A tryptophan and the arginine beside it sit on a strand of a DUF3127 domain-containing protein from Bacteroidota, close to a short helix rich in aspartate. This patch is the target of an antibody Fv with a heavy and a light chain.

Target sequence: MEIEGSVKLIFETQTFNSGFQKREFVITTKEQYPQDIKFELVKDRIDLVDAYNPGDDLKVHFNIRGNEYNGKYFVNLQAWRIEAIAPQAAEPVDFGSAGLPEEPPMADDGAEDDLPF

Starting design: VH: EVQLQESGPSLVKPSQTLSLTCSVTGDSVSSGLWSWIRKFPGNKLEYMGYINSLGETNYHPSLKSRISITRDTSKNQYYLQLNSVTTEDTATYYCASRKEGVWGAGTTVTVSS VL: DIVLTQSPATLSVTPGDSVSLSCRASQSVNNYLHWYQQKSHESPRLLIKYASTLESGIPSRFSGSGSGTDFTLSINSVETEDFGMYFCQQWHNGLSTFGGGTKLEIK

The two are predicted to dock like this:
């Protein structure tokens, strides 16, 4: 799934007791009714947002992650790819784009054991 | 401590491809943001582009037709290729870690017949 | 591209003097402006990040100020090891530009 918007906030990396790391960021969508949408980056993807500052325009690729805790259901948006929106018309394939990233598996390991909901 | 070291030829002929290597210690090129920057005679700096933790690249628009940044995570190295060089590509080339603000010592490349 | 204009191009001073170096952006960069020092035969060294935050290990005689388009690097009581080149840098949409530099030299 993809969505475009401007960076509103970038949070510091959180490290949990298990050693699990998470980094959150917020974009404001450019629709008629703008939405502030929070995404999370985990594991080897926490550095993806380092290229950007608040005010930058991004396309965010993400998965919807749902879970249950104590009879309550929660939804998180897990970003797995971020790219800048160029002001120019799209170029043909960038010769530096070899090895395009894969979407991570939907089933993650138990690295989120210490995360509160 | 993150350290970066550039290596490659000091002389390249016009129309050839400039190829440089950055060797990284103290951090993994598979995480973070790894850049190439050059300094022209006269002290003008130009940001050339980066490779990120996914192996994706972003290049300065003026170089996009000629530049390639790649990596080898098993060697903990990343690379610059600049095609079709001219004398205007004569510069000191630096590799740098964006996250740490650490630069290599630089390597001077002269493009001359 | 965001153009960063540094002034003066050269600044000649005696050790002990206090100086200010200017960086002006062609459009607002908020506080995403960084300062580097490069001494002769050395790699650039980060001094100030985010306009005003002193990098760890940098002497407190260095300070940065400004936001938007006008930024200043100040050196209180210049020491002999401070002579060299100074660059401002900004990041926008994943790419960066640099100022033309200010050379700080002994009078």
């Amino acid at each position: 799934m993809e969505i475009e918007g401007s960076v509103k906030l970038i949070f510091e990396t959180q490290t949990f007791n298990s050693g699990f790391q998470k980094r959150e960021f917020v974009i404001t969508t450019k629709e008629q009714y703008p939405q502030d949408i929070k995404f999370e980056l985990v594991k080897d993807r926490i550095d993806l947002v380092d290229a950007y500052n608040p005010g930058d325009d991004l396309k965010v690729h993400f998965n919807i992650r749902g879970n249950e805790y104590n009879g309550k259901y929660f939804v998180n948006l897990q970003a797995w790819r971020i790219e800048a929106i160029a002001p120019q018309a799209a170029e043909p394939v960038d010769f530096g784009s070899a090895g395009l990233p894969e979407e991570p598996p939907m089933a993650d390991d138990g690295a989120e054991d210490d995360l509160p909901f | 401590e993150v350290q970066l070291q550039e290596s490659g030829p000091s002389l390249v002929k016009p129309s050839q491809t400039l190829s440089l290597t950055c060797s990284v210690t103290g951090d993994s090129v598979s995480s973070g943001l790894w850049s190439w920057i050059r300094k022209f005679p006269g002290n003008k700096l130009e940001y050339m582009g980066y490779i990120n933790s996914l192996g994706e690249t972003n290049y300065h628009p003026s170089l996009k037709s000629r530049i390639s940044i790649t990596r080898d995570t098993s060697k903990n190295q990343y690379y610059l290729q600049l095609n079709s060089v001219t004398t205007e590509d004569t510069a000191t080339y630096y590799c740098a870690s964006r996250k740490e603000g650490v630069w290599g010592a630089g390597t001077t490349v002269t493009v001359s017949s | 591209d965001i153009v960063l204009t540094q002034s003066p191009a050269t600044l000649s001073v005696t050790p002990g003097d206090s100086v200010s170096l200017s960086c002006r952006a062609s459009q607002s960069v908020n506080n995403y402006l960084h300062w580097y020092q490069q001494k002769s035969h050395e790699s650039p060294r980060l001094l100030i990040k985010y306009a005003s935050t002193l990098e760890s290990g940098i002497p407190s005689r260095f300070s940065g100020s400004g936001s938007g388009t006008d930024f200043t690097l100040s050196i209180n009581s210049v020491e002999t090891e401070d002579f060299g080149m100074y660059f401002c840098q900004q990041w926008h949409n994943g790419l960066s530009t640099f100022g033309g530099g200010t050379k700080l030299e002994i009078k």

Every structure and binding outcome here is computed, and none has been measured. Residues are numbered sequentially along each chain, not by an antibody scheme, and binder residues are marked heavy or light.

At the start, the heavy chain meets the target's helix from Asp47 to Ala51 and reaches across to Arg45, Arg81 and Pro101. The light chain meets target Ala51 and the stretch from Asn53 to Asp57. Each step edits the incumbent, the best design so far, and is compared with it.

What does heavy G32W, in CDR-H1, do?

Result: The variant is predicted to bind worse. Heavy Gly32 hydrogen-bonds through its backbone to target Asp47, and with tryptophan the model finds no convincing pose. Glycine may allow a close approach that a bulky ring prevents.

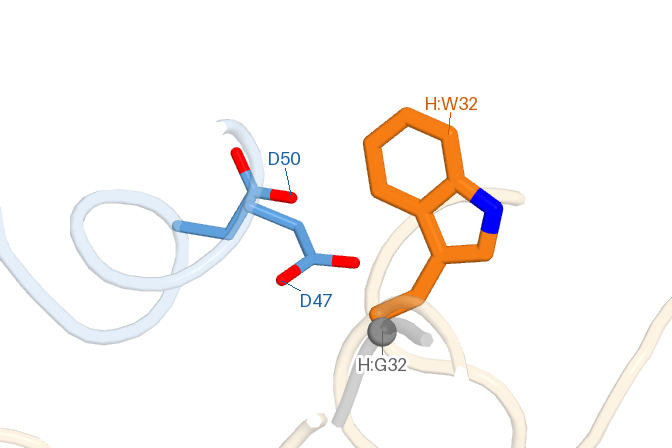
Heavy G32W near target Asp47 and Asp50, with the old side chain gray, the new one orange and target residues blue. Here and below, any dashes link polar atoms that lie close in one sampled model; the text counts only contacts that most of the models share.

How does heavy S31R, one position earlier, fare?

Result: Predicted affinity is about unchanged. Serine only grazes target Asp47, and arginine does the same, forming no salt bridge despite its opposite charge. The pose shifts, heavy Leu54 loses touch with target Arg81, and the starting design stays the incumbent.

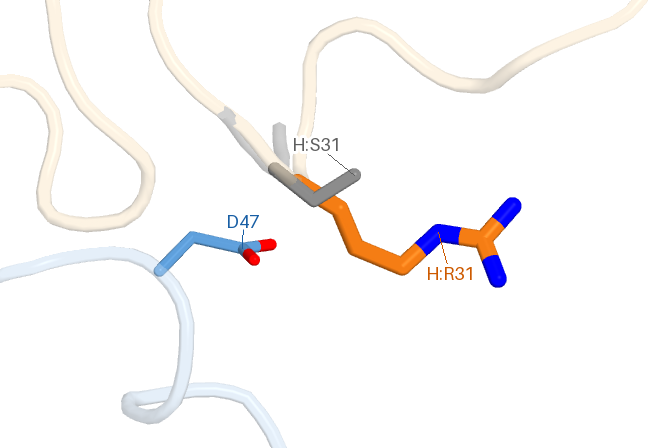
Heavy S31R beside target Asp47.

What about heavy L33I in CDR-H1 with heavy L54E in CDR-H2?

Result: The pair comes out behind in the prediction. Heavy Leu33 rests against target Asp50 and Ala51, and heavy Leu54 against target Arg45, Leu48, Arg81 and Pro101. The variant cannot be placed reliably. Glutamate could suit the arginines yet sit badly against the leucine, though either edit may be responsible.

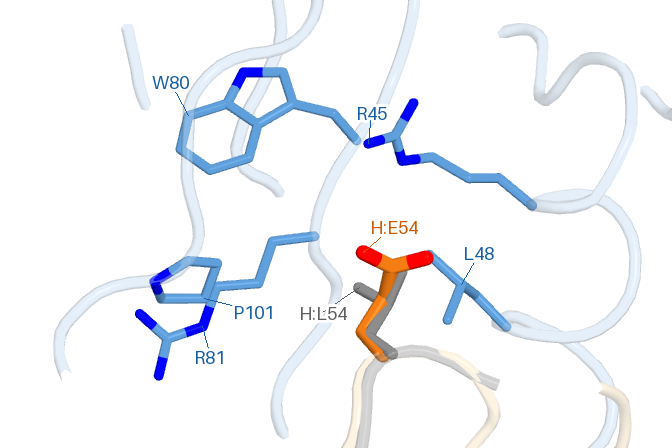
Heavy L54E with target Arg45, Leu48, Trp80, Arg81 and Pro101.

What happens when heavy G32A joins light N93R in CDR-L3?

Result: The design is far less likely to bind, by the model. Light Asn93 lies against target Asp56, hydrogen-bonding to it through its own backbone and also to the backbone of target Asp57. No dependable pose remains. Arginine may be too long for that fit, or even alanine may crowd heavy Gly32's place beside target Asp47.

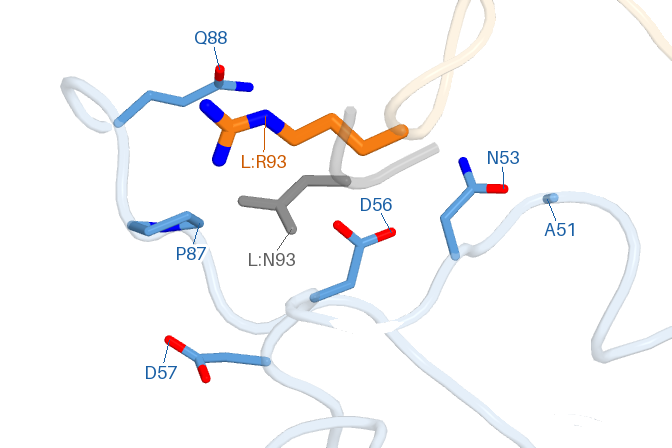
Light N93R near target Asn53, Asp56 and Asp57.

How do heavy E56N in CDR-H2 and light S96M in CDR-L3 fare together?

Result: Predicted affinity falls sharply. Heavy Glu56 forms a salt bridge with target Arg81 and touches target Pro101, while light Ser96 has no lasting target contact. The variant's pose is uncertain. Neutral asparagine cannot keep the charge pair, a plausible cause, although the larger methionine may contribute.

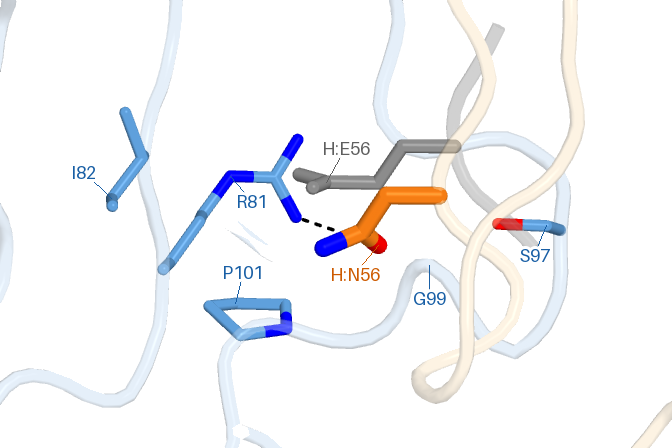
Heavy E56N near target Arg81, Ile82 and Pro101.

And heavy N52L with heavy E56K, both in CDR-H2?

Result: This variant comes out far behind in the prediction. Heavy Asn52 only brushes target Leu48 in the incumbent, and the edited Fv finds no settled position. Lysine would put a positive charge where an acid pairs with target Arg81, so repulsion is a reasonable guess. The leucine's share is unknown.

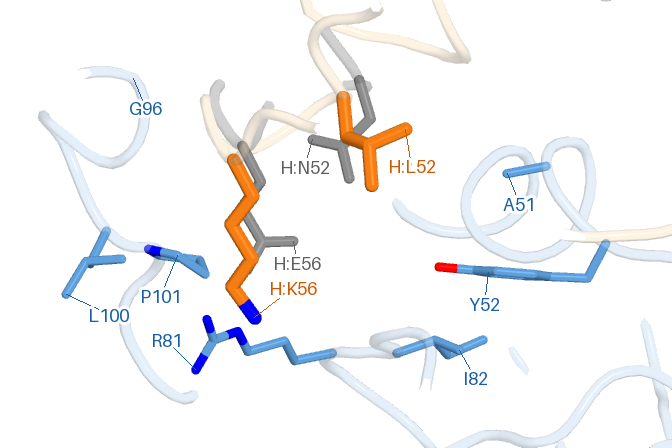
Heavy E56K and N52L, laid onto the earlier design's pose, near target Ala51, Tyr52, Arg81 and Pro101.

What comes of light N93T with light G94R, neighbours in CDR-L3?

Result: The design is predicted to bind much worse. Light Asn93 meets target Asp56 and Asp57, and light Gly94 makes a backbone-to-backbone hydrogen bond with target Ala51. The model cannot dock the variant with confidence. Branched threonine, long arginine or both may disrupt a loop that lies close to the target.

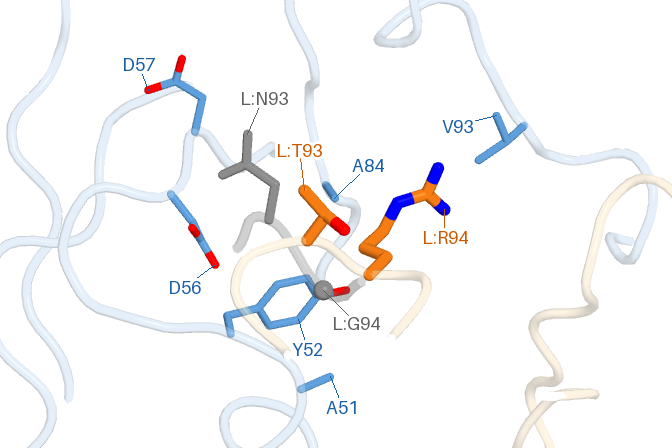
Light N93T and G94R near target Ala51, Tyr52, Asp56 and Asp57.

What does light G94I do alone?

Result: Predicted affinity falls steeply, and no trustworthy pose emerges. Here the loss belongs to one position. The backbone of light Gly94 reaches that of target Ala51, so there may be little room for a side chain, or the loop may need glycine's freedom to bend. Either reading fits the arginine variant too.

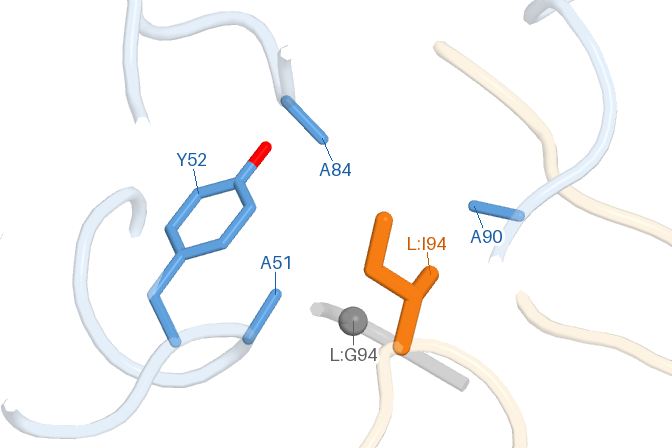
Light G94I near target Ala51, Tyr52 and Ala84.

How does heavy N52T fare alongside light Y32P in CDR-L1?

Result: The variant comes out roughly level in the prediction. Threonine sits against target Leu48 more fully than asparagine does. Proline keeps the tyrosine's contact with target Asn53 but gives up target Pro54.

The pose shifts, and heavy Leu54 leaves target Arg81. The backbone hydrogen bonds from light Trp91 to target Asn53 and from light Gly94 to target Ala51 also go. Gains and losses may cancel, and the incumbent stands.

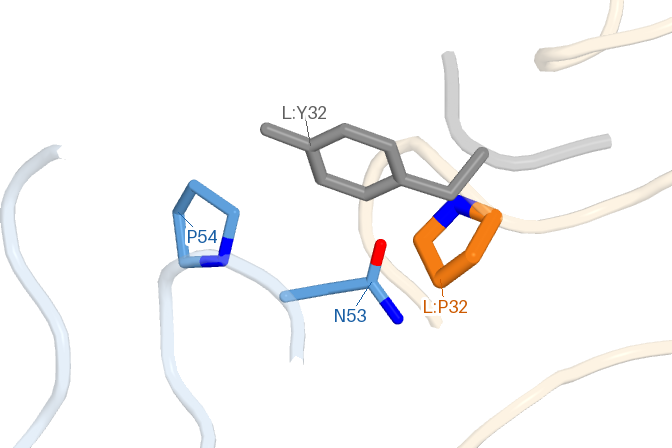
Light Y32P beside target Asn53 and Pro54.

What about heavy S53Q in CDR-H2 with light Y32D?

Result: The model makes this design much less likely to bind. Heavy Ser53 skims target Asp44 and Leu48, and light Tyr32 lies against target Asn53 and Pro54. The variant has no clear pose. Glutamine may be too large for its spot, or aspartate may be unwelcome on an already acidic surface.

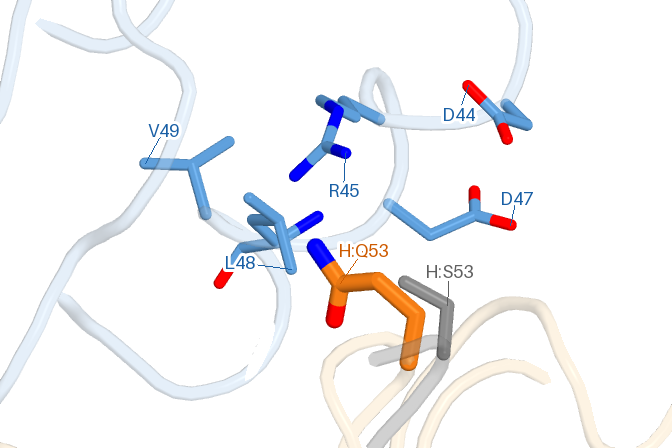
Heavy S53Q, laid onto the earlier design's pose, near target Asp44, Arg45, Asp47 and Leu48.

What does light H92R, in CDR-L3, do?

Result: The design is predicted to bind about as well as the incumbent, which stays. Histidine grazes target Asp56, and arginine grazes both it and target Gly55, while heavy Leu54 slips off target Arg81. Again, an arginine near an aspartate yields no salt bridge.

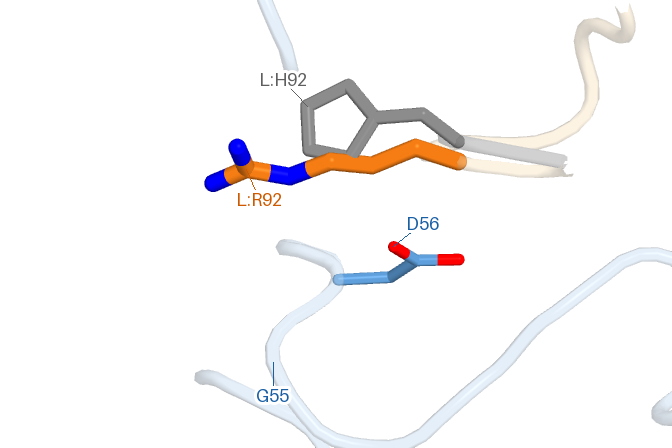
Light H92R beside target Gly55 and Asp56.

What happens with heavy L54I and light W91F, in CDR-H2 and CDR-L3?

Result: The pair comes out ahead in the prediction and becomes the incumbent. Heavy Ile54 keeps target Arg45 and Leu48 but lets go of Arg81 and Pro101. Light Phe91 retains the hydrogen bond to target Asn53, which uses the binder's backbone and needs no tryptophan ring.

Heavy Asn52 now settles against target Leu48. Heavy Lys99 loses its salt bridge with target Asp47, and light Gly94 its bond to target Ala51. A snugger fit around the target's leucine may help, but the contacts do not clearly explain the gain, and neither edit can take sole credit.

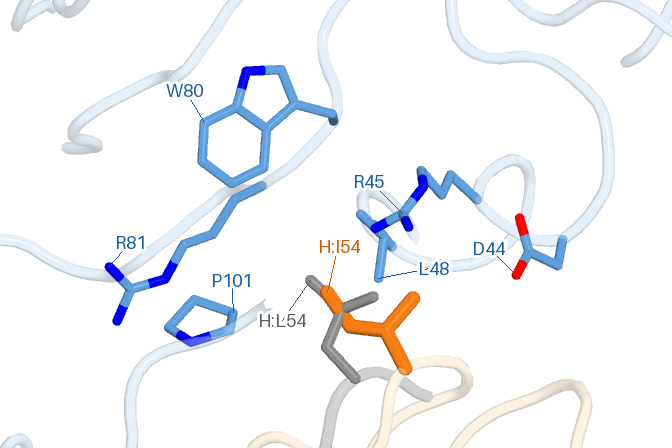
Heavy L54I with target Arg45, Leu48, Trp80, Arg81 and Pro101.

How does heavy E56D fare on this background?

Result: Predicted affinity rises, and the edit is carried forward. Aspartate keeps the salt bridge with target Arg81 while shedding glutamate's packing against that residue and target Pro101. Heavy Ile54 gains contact with target Arg81. The shorter acid may draw the arginine nearer the loop, and a need for negative charge would also fit the asparagine and lysine variants.

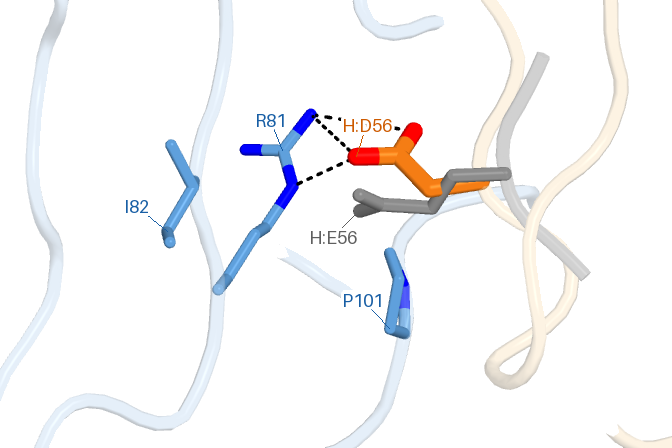
Heavy E56D near target Arg81, Ile82 and Pro101.

What about heavy N52D with heavy E100N in CDR-H3?

Result: Predicted affinity holds about steady, so neither edit is kept. Heavy Asp52 lies against target Leu48 as asparagine does, and heavy position 100 has no regular target contact either way. Heavy Asp56 comes near the like-charged target Glu83, and heavy Tyr50 loses a hydrogen bond that the incumbent makes to target Tyr52, with no evident net cost.

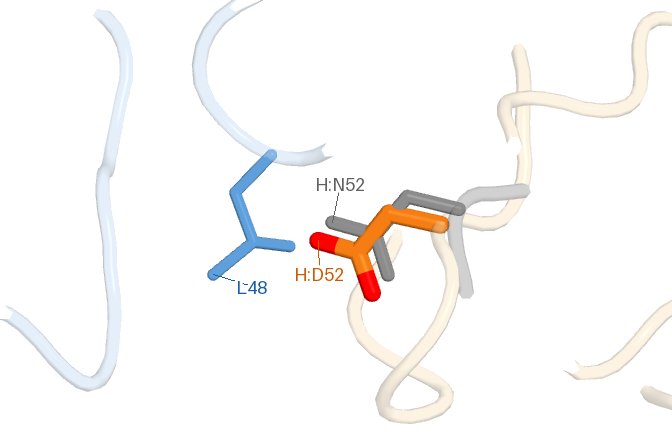
Heavy N52D beside target Leu48.

What does light S96A do?

Result: The variant is about as likely to bind as the incumbent, by the model, and is set aside. The pose shifts, but neither serine nor alanine keeps steady contact with the target. The hydroxyl appears dispensable, which leaves open whether the bulkier methionine is tolerated.

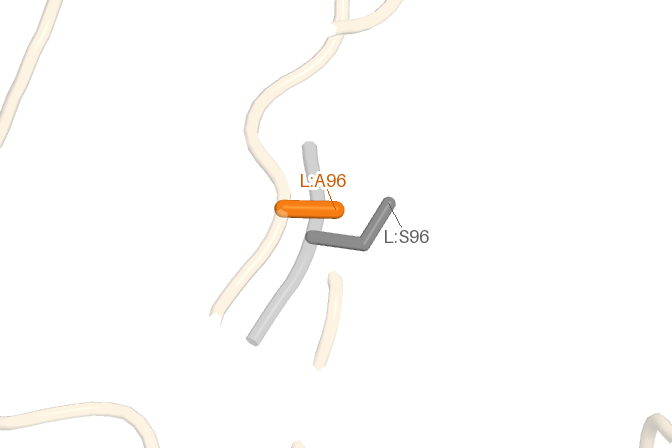
Light S96A, with no target residue close enough to be drawn.

And heavy E100N by itself?

Result: It comes out about even in the prediction, and the incumbent remains. Neither side chain engages the target consistently. Removing a negative charge might seem useful against an acidic site, but this one is probably too peripheral to matter.

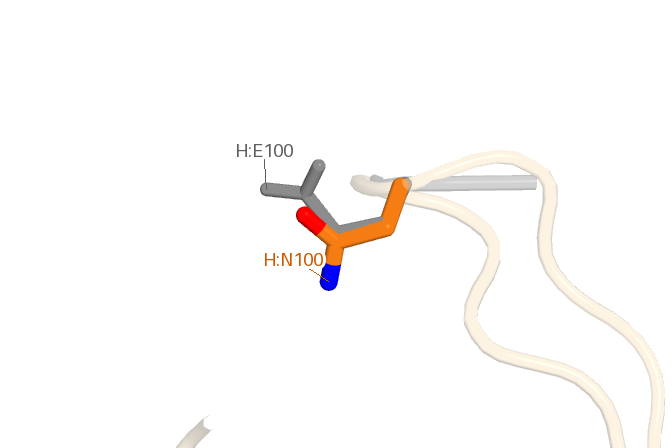
Heavy E100N, with no target residue near enough to show.

How do light Y32R and light H92E fare together?

Result: The design is predicted to bind worse and is not kept. Light Arg32 touches target Asn53 but loses Pro54, light Glu92 grazes target Asp56, and light Phe91 loses its backbone bond to target Asn53. The proline variant suffers similar losses and stays level, so these may not be the whole explanation. The new charges, including an acid beside an acid, could also count.

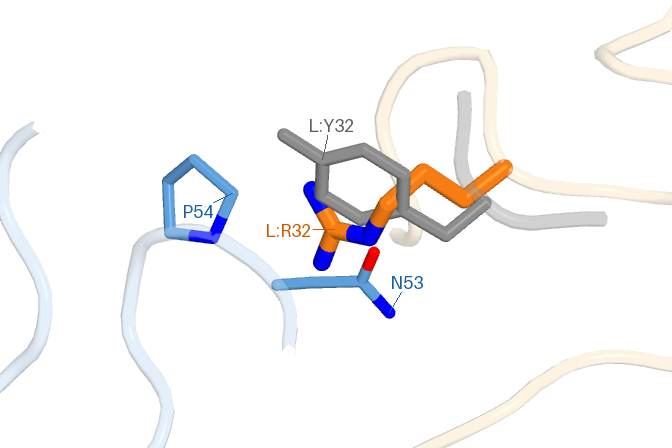
Light Y32R beside target Asn53 and Pro54.

The best design overall carries heavy L54I, heavy E56D and light W91F. It is predicted to bind far better than the start, with moderate confidence in its modelled interface.

Final design: VH: EVQLQESGPSLVKPSQTLSLTCSVTGDSVSSGLWSWIRKFPGNKLEYMGYINSIGDTNYHPSLKSRISITRDTSKNQYYLQLNSVTTEDTATYYCASRKEGVWGAGTTVTVSS VL: DIVLTQSPATLSVTPGDSVSLSCRASQSVNNYLHWYQQKSHESPRLLIKYASTLESGIPSRFSGSGSGTDFTLSINSVETEDFGMYFCQQFHNGLSTFGGGTKLEIK

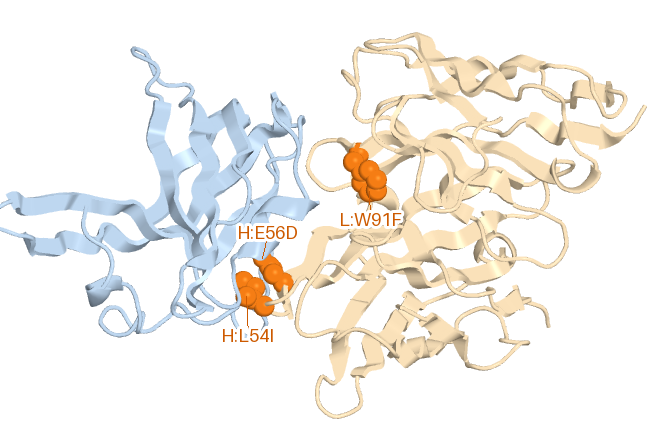
The whole final complex, with the target pale blue, the binder pale orange and side chains that differ from the start as orange spheres.

What does this target want from a binder?

The predictions favor an acid at heavy 56, preferably aspartate, paired with target Arg81. Beside it they favor a hydrophobic residue at heavy 54, here isoleucine, against target Arg45, Leu48 and Arg81, with a compact residue at heavy 52 also touching target Leu48.

Along the helix, heavy Gly32 and Ser53 hydrogen-bond to target Asp47, and the serine also bonds to the backbone of target Asp44. Heavy Leu33, Tyr50 and Arg98 gather around target Ala51, the tyrosine bonding to target Tyr52. On the light side, the predictions favor keeping Gly94, an aromatic residue at 91 with its backbone reaching target Asn53, and Asn93 against target Asp56 and Asp57. Light Tyr32 covers target Asn53 and Pro54.

The clearest thing to avoid is bulk in place of heavy Gly32 or light Gly94. Less certainly, since these edits come in pairs, the predictions disfavor removing or reversing the charge at heavy 56, putting an acid at heavy 54, charging light 32 or replacing light Asn93. Arginines added at the rim, at heavy 31 or light 92, bring no predicted gain.